Designing a nanobody against a bacterial pyrimidine/purine nucleoside phosphorylase

How does a binder grip a site made largely of β-strands? Their backbone offers hydrogen bonds only to a well-aligned partner, while their side chains, here mostly greasy or aromatic with a few acids nearby, present an uneven surface to cover. The target is a bacterial pyrimidine/purine nucleoside phosphorylase, or possibly one domain of it, and the binder is a 122-residue nanobody. Every structure and binding effect here is a computed estimate, untested by experiment.

Target sequence: MLFSDGTKKTLGIILPGKYSFGTAEKEHMEILGGVLKTLLPGESEWRAFAEGQAFEVAANSRFECEAEGVCDYCCSYIAE

Starting nanobody: QVQLVESGGGVVQAGGSLRLSCAASGSIYGDYLIAWYRQAPGNVRRLVAAIILSNGETNYEDSVRGRFTISRDNAENTVSLQMNSLKPEDTAIYYCNVYKIDKGISEMFSSWGQGTQVTVSS

Here is the predicted structure of the unmutated complex.
């Protein structure tokens, strides 16, 4: 979805499981439902994000996550 | 490009049932997920149920688990949402959409349709 200011947002669903995601652009990840446990680049501790919480991941990076139930999110791509 | 059309909405008494349909008008070869969402007046659109088309695996949000069943009919190129034991709080416009699955992530692949209205009266 493309907004009038050129911002790109995508809606996605993360099913229960463990995943590793790579980024090309900087991403702002807002959790819309469920809980996503995330290990961010450069951090040693997992953090939990629930509805209304968000995190950012730098461009050209990688993060790990785990969902125990279904989790949906809005991802905004941020040009640098 | 895939387009989806929702149907089957209506007015029903609390405790009743409805069956919604999500019909795809294009090719959905590959690894896809179909999801139902709902949006009540004044609220944001929220995920209700999802099904992975390749293996039939389903997922439900907690408030509908045990009452709603999402299923596929590959011969009809449709996904259905059977809604039982309906409550007034299930009143909403229901939407379906398709997500392309790539290496553990599913991203929305089509635009939102007009939806189908479900009204549950007490």

Residues are numbered sequentially along each chain, without an antibody scheme. Substitutions are always in the nanobody, whose variable loops are CDR1, CDR2 and CDR3. Each candidate is built on and compared with the template, the best design up to that point.

1. What does Y99F/I101L do in CDR3? Y99 rests against target G12 and I13, while I101 has no steady partner. The predicted gain is large, and this candidate becomes the template. F99 adds target L11 to its contacts and L101 grazes L15; nanobody Y37 and I105 also pick up target I13 and I14, respectively. Shedding a hydroxyl may suit this greasy patch, though the two substitutions share the credit.

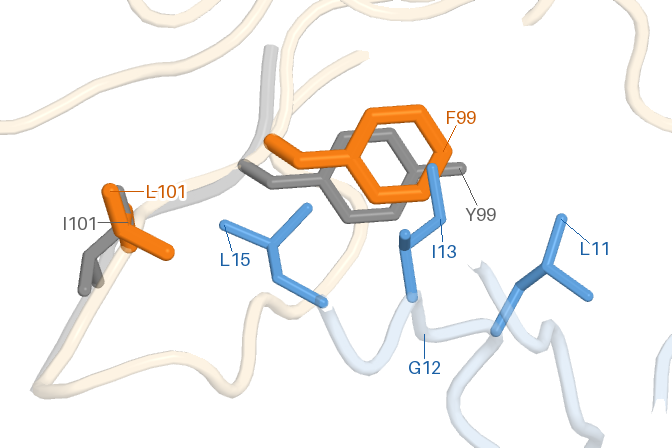
Y99F/I101L beside target L11, G12, I13 and L15, with old side chains gray, new ones orange and target residues blue. Each close-up shows one of several predicted models, with close polar atoms joined by dashes; some don't hold up in repeat predictions, and the text doesn't count them.

2. How does CDR3 take G104F/E107I? G104 makes a backbone hydrogen bond with target L15, and E107 touches T10 and hydrogen-bonds to Y77. Computed binding goes down sharply. F104 keeps the backbone bond and reaches target Y19, but I107 retains only T10, and nanobody Y37 leaves target I13. The new aromatic contact may not repay the lost polar one.

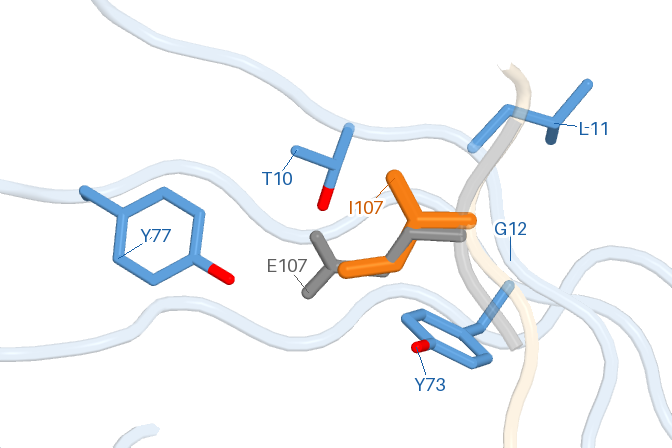
E107I near target T10, Y73 and Y77.

3. What follows from A35L/S106E/E107G? A35 in CDR1 brushes target I13, S106 hydrogen-bonds with I13 and Y73, and E107 engages T10 and Y77. This is a far poorer predicted binder, with no reliable placement on the target. Putting a charge beside the paired backbones or removing the side chain at 107 could each contribute.

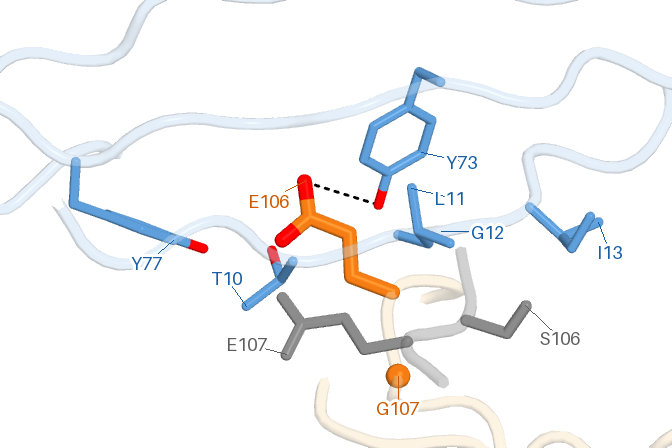
S106E/E107G near target T10, I13, Y73 and Y77.

4. How does the more hydrophobic A35F/S106V/M108I fare? A35 and S106 both meet target I13, while M108 lies against L11 and bonds to its backbone. The candidate scores far below the template, and its binding geometry is uncertain. Extra bulk at 35 and 106 might crowd target I13, but the three effects cannot be separated.

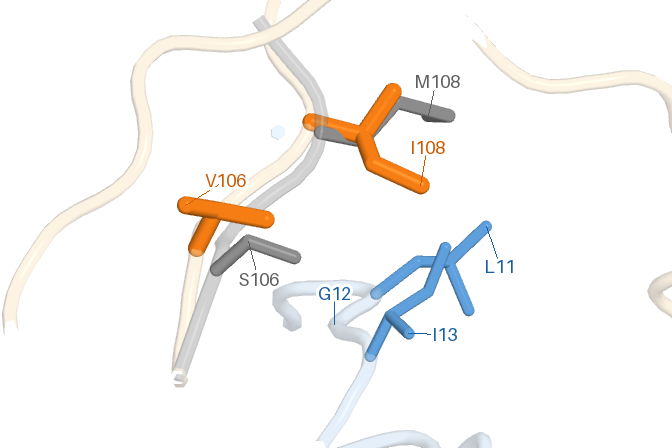
S106V/M108I beside target L11, G12 and I13.

5. What happens around target L15 with L33A/I52Q/G104A? L33 in CDR1 and I52 in CDR2 both lean on that leucine, and G104 bonds to its backbone. The result is a large predicted loss, without a dependable docked structure. Shortening one greasy neighbor and making another polar plausibly leaves the leucine poorly covered.

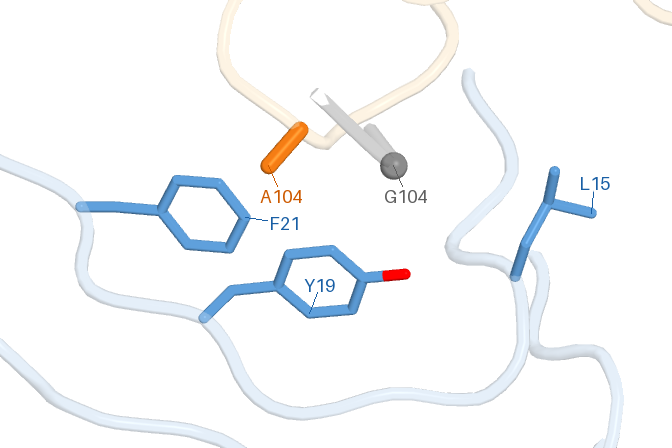
G104A near target L15, Y19 and F21.

6. Where does N59Q/L101I lead? N59 in CDR2 touches target P16 and V70, and L101 grazes L15. Computed binding goes down. Q59 keeps the same partners, but the restored I101 has none, and the nanobody's Y37 contact with target I13 and E107 bond to target Y77 disappear. This hints that leucine's shape fits better at 101, though N59Q may also matter.

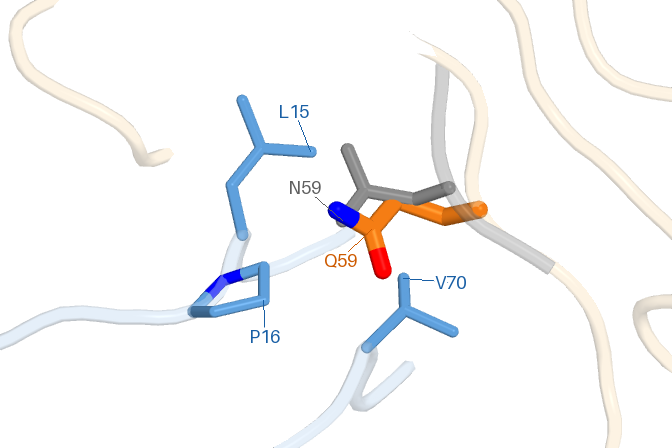
N59Q beside target L15, P16 and V70.

7. What is the effect of N59T/F99Q/G104S? N59 meets target P16 and V70, F99 covers L11 through I13, and G104 pairs with L15. The candidate underperforms badly in silico and finds no convincing pose. Glutamine is probably a poor substitute for a ring on that nonpolar stretch, although the other substitutions cloud the reading.

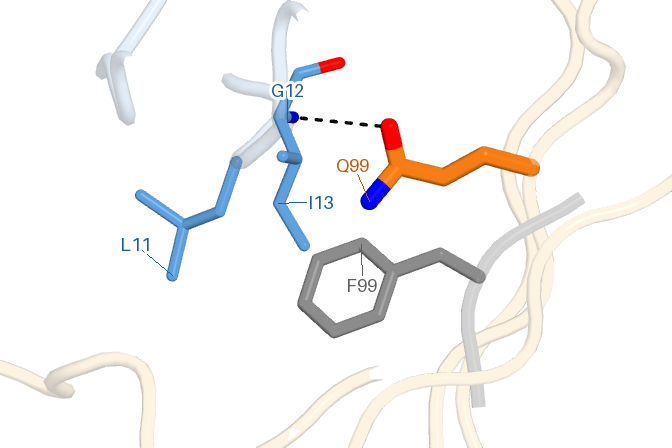
F99Q beside target L11, G12 and I13.

8. What about I34V/N55D, in CDR1 and CDR2? Neither original residue touches the target steadily. The candidate is a poorer predicted binder. The replacements make no steady contact either, yet nanobody E107 loses its bond to target Y77. The direct contacts do not explain this result.

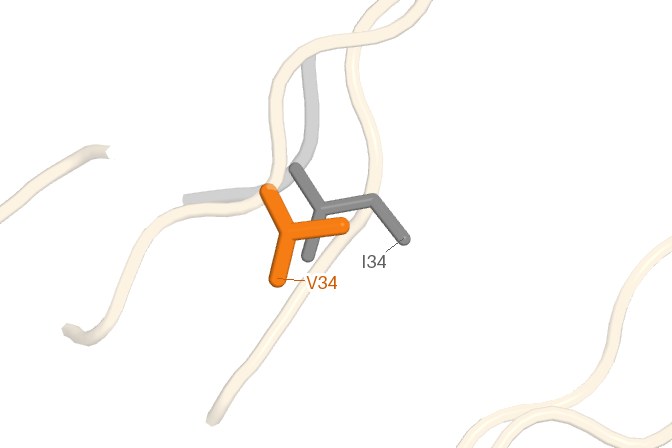
I34V, with no target residue close enough to draw.

9. How does L33P/G104E play out? L33 touches target L15, and G104 hydrogen-bonds to the same residue's backbone. Computed binding falls steeply, and no trustworthy complex emerges. Proline may distort the nanobody backbone, while glutamate would bring a charge into greasy surroundings.

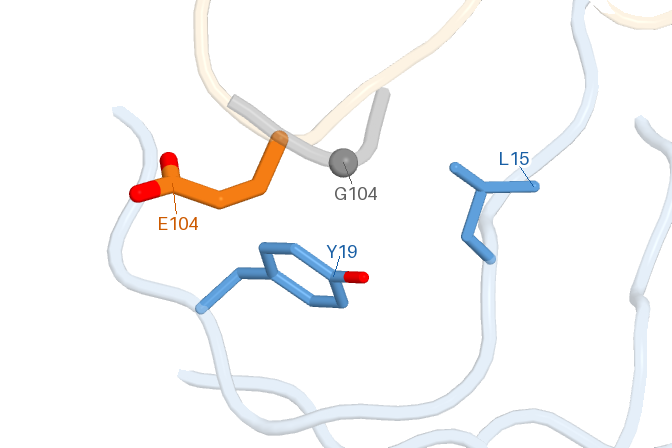
G104E near target L15 and Y19.

10. What comes of enlarging two CDR3 residues with F99W/S106I? F99 spans target L11 through I13, and S106 bonds with I13 and Y73. A large predicted loss follows, leaving the pose unresolved. Both positions face the same target strand, where there may be too little room for the added bulk.

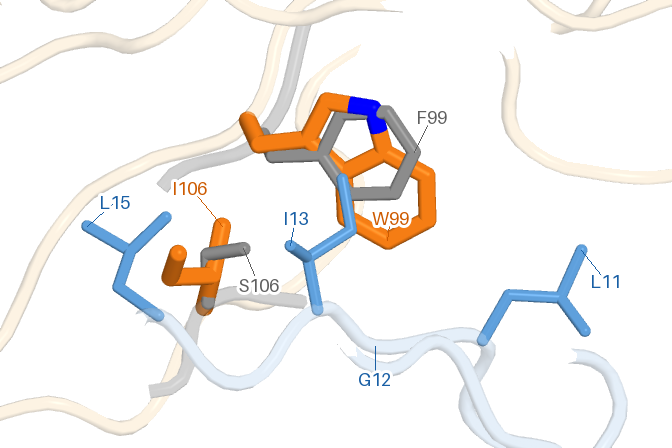
F99W/S106I near target L11, G12, I13 and L15.

11. Does I52V/M108I alter the fit? I52 leans on target L15, while M108 meets L11 through both side chain and backbone. The candidate outperforms the template in silico and replaces it. V52 only skims L15, I108 preserves both interactions with L11, and framework Y37 trades target I13 for a hydrogen bond to D72. Isoleucine's preference for strands may help, though neither substitution is isolated. M108I alone now seems an unlikely cause of the loss in candidate 4.

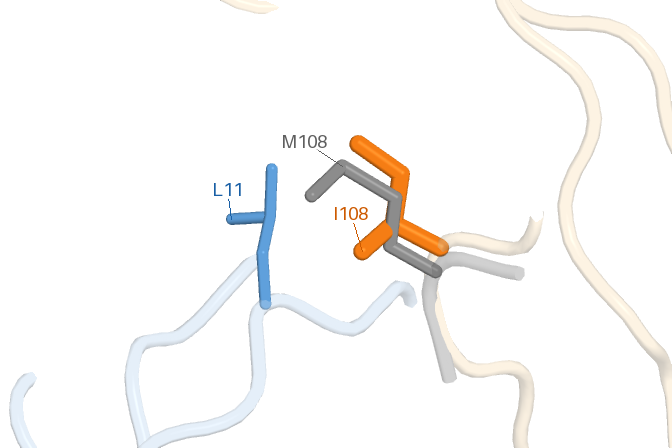
M108I beside target L11.

12. What does N59W/G104I bring? N59 sits against target P16 and V70, and G104 pairs with L15. This candidate scores far below the template, with no well-defined docking. Tryptophan may be too large for its spot, or isoleucine may restrict a loop shape that glycine adopts easily.

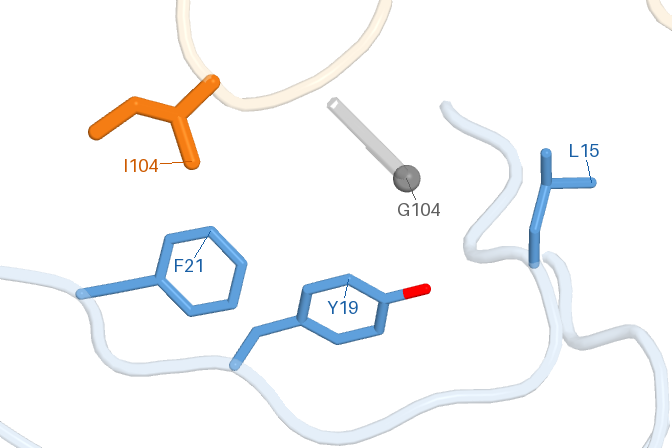
G104I laid onto the template's pose, near target L15, Y19 and F21.

13. How does the interface respond to A35Y/L101W/I108P? A35 brushes target I13, L101 now rests against L15, and I108 pairs with L11. It yields a much poorer predicted binder whose position remains uncertain. Proline lacks the amide hydrogen used in strand pairing, and the two large rings could add crowding.

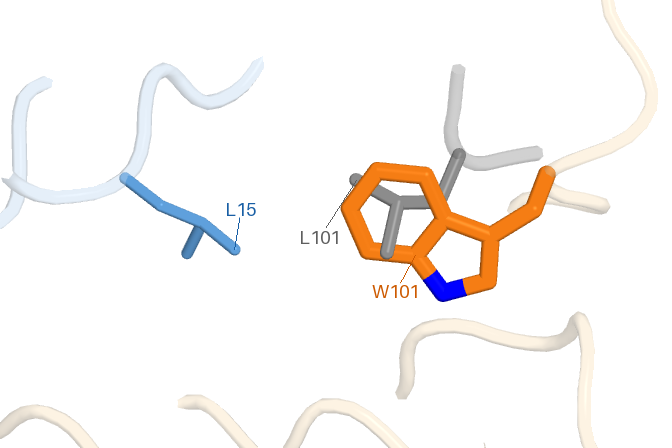
L101W laid onto the template's pose, beside target L15.

14. What results from the more polar A35S/F99E/G104N? A35 lies near target I13, F99 covers L11 through I13, and G104 bonds to L15. Computed binding drops heavily, and the nanobody cannot be placed reliably. Burying glutamate against the greasy strand is one likely cost.

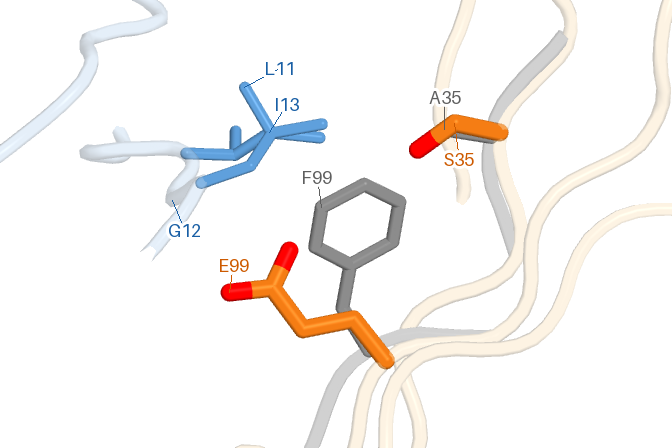
A35S/F99E laid onto the template's pose, near target L11, G12 and I13.

15. How do rings compare with branched chains in I105F/I108F? I105 nestles among target I14, Y19 and F21, while I108 holds L11. The outcome is a predicted loss. F105 merely grazes target I13, and F108 has no steady contact, not even the backbone bond. Shape appears to matter here as well as hydrophobicity.

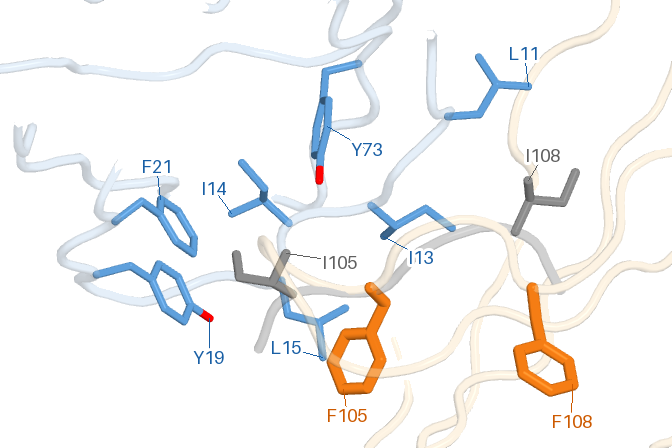
I105F/I108F near target L11, I13, I14, Y19 and F21.

16. What happens when A35F/I108G adds bulk in one place and removes it in another? A35 brushes target I13, and I108 both touches and bonds to L11. The candidate underperforms by a wide margin in silico. F35 gains firmer contact with target I13 and nanobody Y37 settles against D72, but G108 keeps only its backbone bond. F99 loses target G12 and I13, and S106 loses its side-chain bond to I13. The new ring may displace its neighbors while glycine leaves L11 less covered.

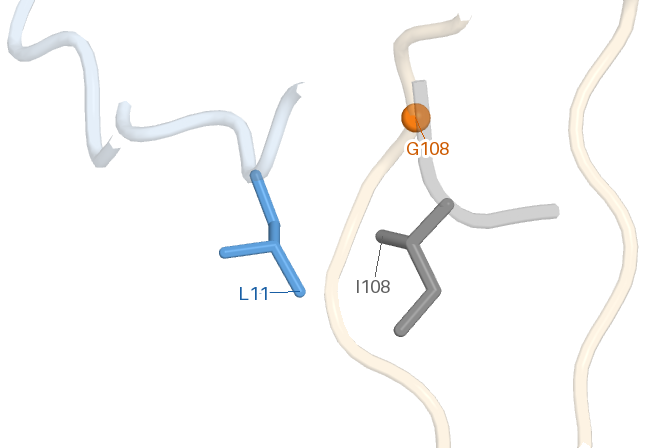
I108G beside target L11.

17. What does E57F/N59M/F99M change? E57 in CDR2 skims target L15 and P16, N59 touches P16 and V70, and F99 spans L11 through I13. The predicted loss is large. F57 finds no steady partner, M59 swaps target P16 for L15, and M99 misses L11. Nanobody R46 and E107 gain bonds to target L32 and Y73, respectively, but nanobody L33, Y37 and L47 all lose contacts. The binder seems to shift into a less favorable fit.

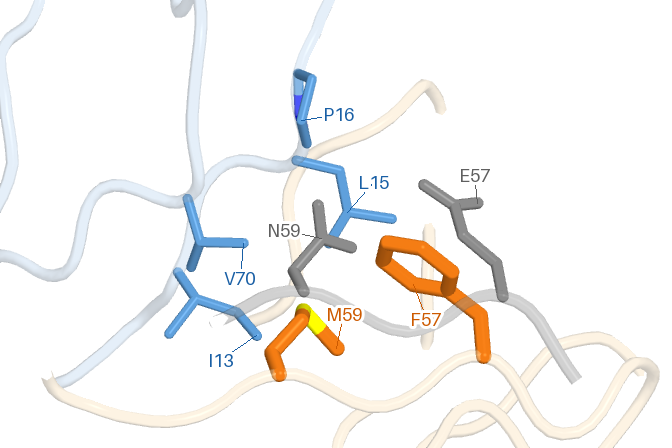
E57F/N59M near target I13, L15, P16 and V70.

18. How does T58A/S106A/F109M compare? T58 in CDR2 and F109 in CDR3 lack steady partners, while S106 bonds to target I13 through both backbone and hydroxyl. Computed binding goes up, making this the new template. A106 keeps the backbone bond, and A58 and M109 still lack steady contacts. Nanobody Y37 now also rests against target D72, while F99 loses G12. The hydroxyl appears dispensable, but the contacts do not clearly explain the gain.

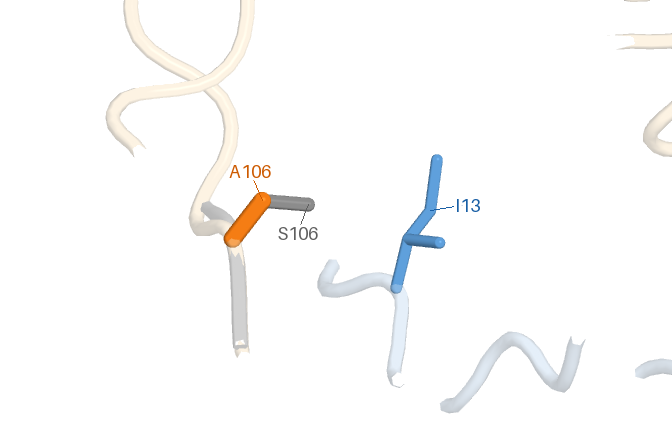
S106A beside target I13.

19. What does L33I/A35Q do in CDR1? L33 touches target I13 and L15, and A35 brushes I13. The candidate scores far below the template, without a credible pose. Altered branching at 33 or a longer, polar side chain at 35 could disturb the fit around I13.

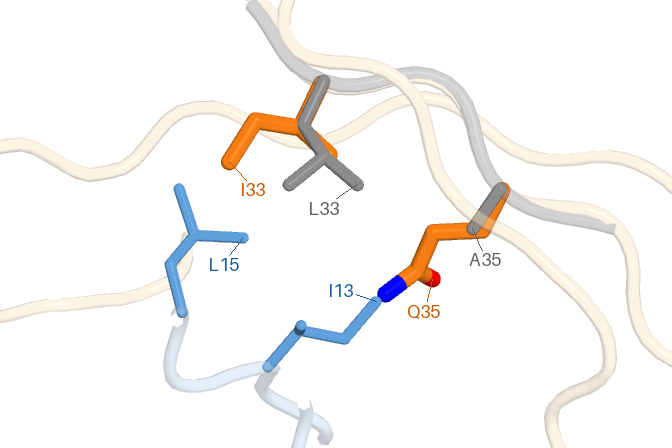
L33I/A35Q laid onto the template's pose, near target I13 and L15.

Candidate 18 is the best overall, carrying I52V/T58A/Y99F/I101L/S106A/M108I/F109M. It is a far better predicted binder than the starting nanobody, and its interface is modeled with confidence.

Final nanobody: QVQLVESGGGVVQAGGSLRLSCAASGSIYGDYLIAWYRQAPGNVRRLVAAIVLSNGEANYEDSVRGRFTISRDNAENTVSLQMNSLKPEDTAIYYCNVFKLDKGIAEIMSSWGQGTQVTVSS

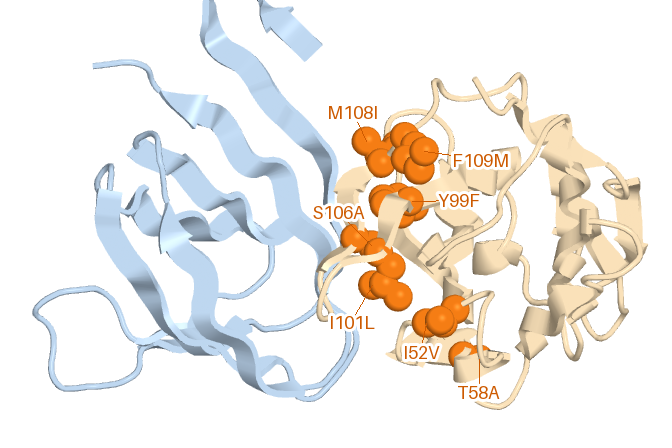
The final complex, with the target pale blue, the nanobody pale orange and side chains that differ from the start as orange spheres.

What does this target want? The predictions favor a CDR3 that runs along its strand, with backbone hydrogen bonds from nanobody 104, 106 and 108 to target L15, I13 and L11, respectively. Glycine is favored at 104, a small residue such as alanine at 106, and an aliphatic chain such as isoleucine at 108.

Around that pairing, they favor closely fitted hydrophobic side chains: nanobody F99 over target L11 and I13, L33 against I13 and L15, L101 against L15, and I105 among I14, F21 and Y73. Nanobody N59 covers target P16 and V70. The framework contributes too, with Y37 bonding to target D72, R46 forming a salt bridge with E51, L47 touching V70 and D72, and W112 meeting L11.

The predictions disfavor polar or charged replacements at 99, bulk at 106, rings at 105 and 108, and proline or glycine at 108. Every candidate that replaces L33, A35, N59, G104 or E107 also scores below its template. Because substitutions always come in groups, these preferences are inferences, and together they point to preserving the backbone pairing while making modest changes in side-chain shape.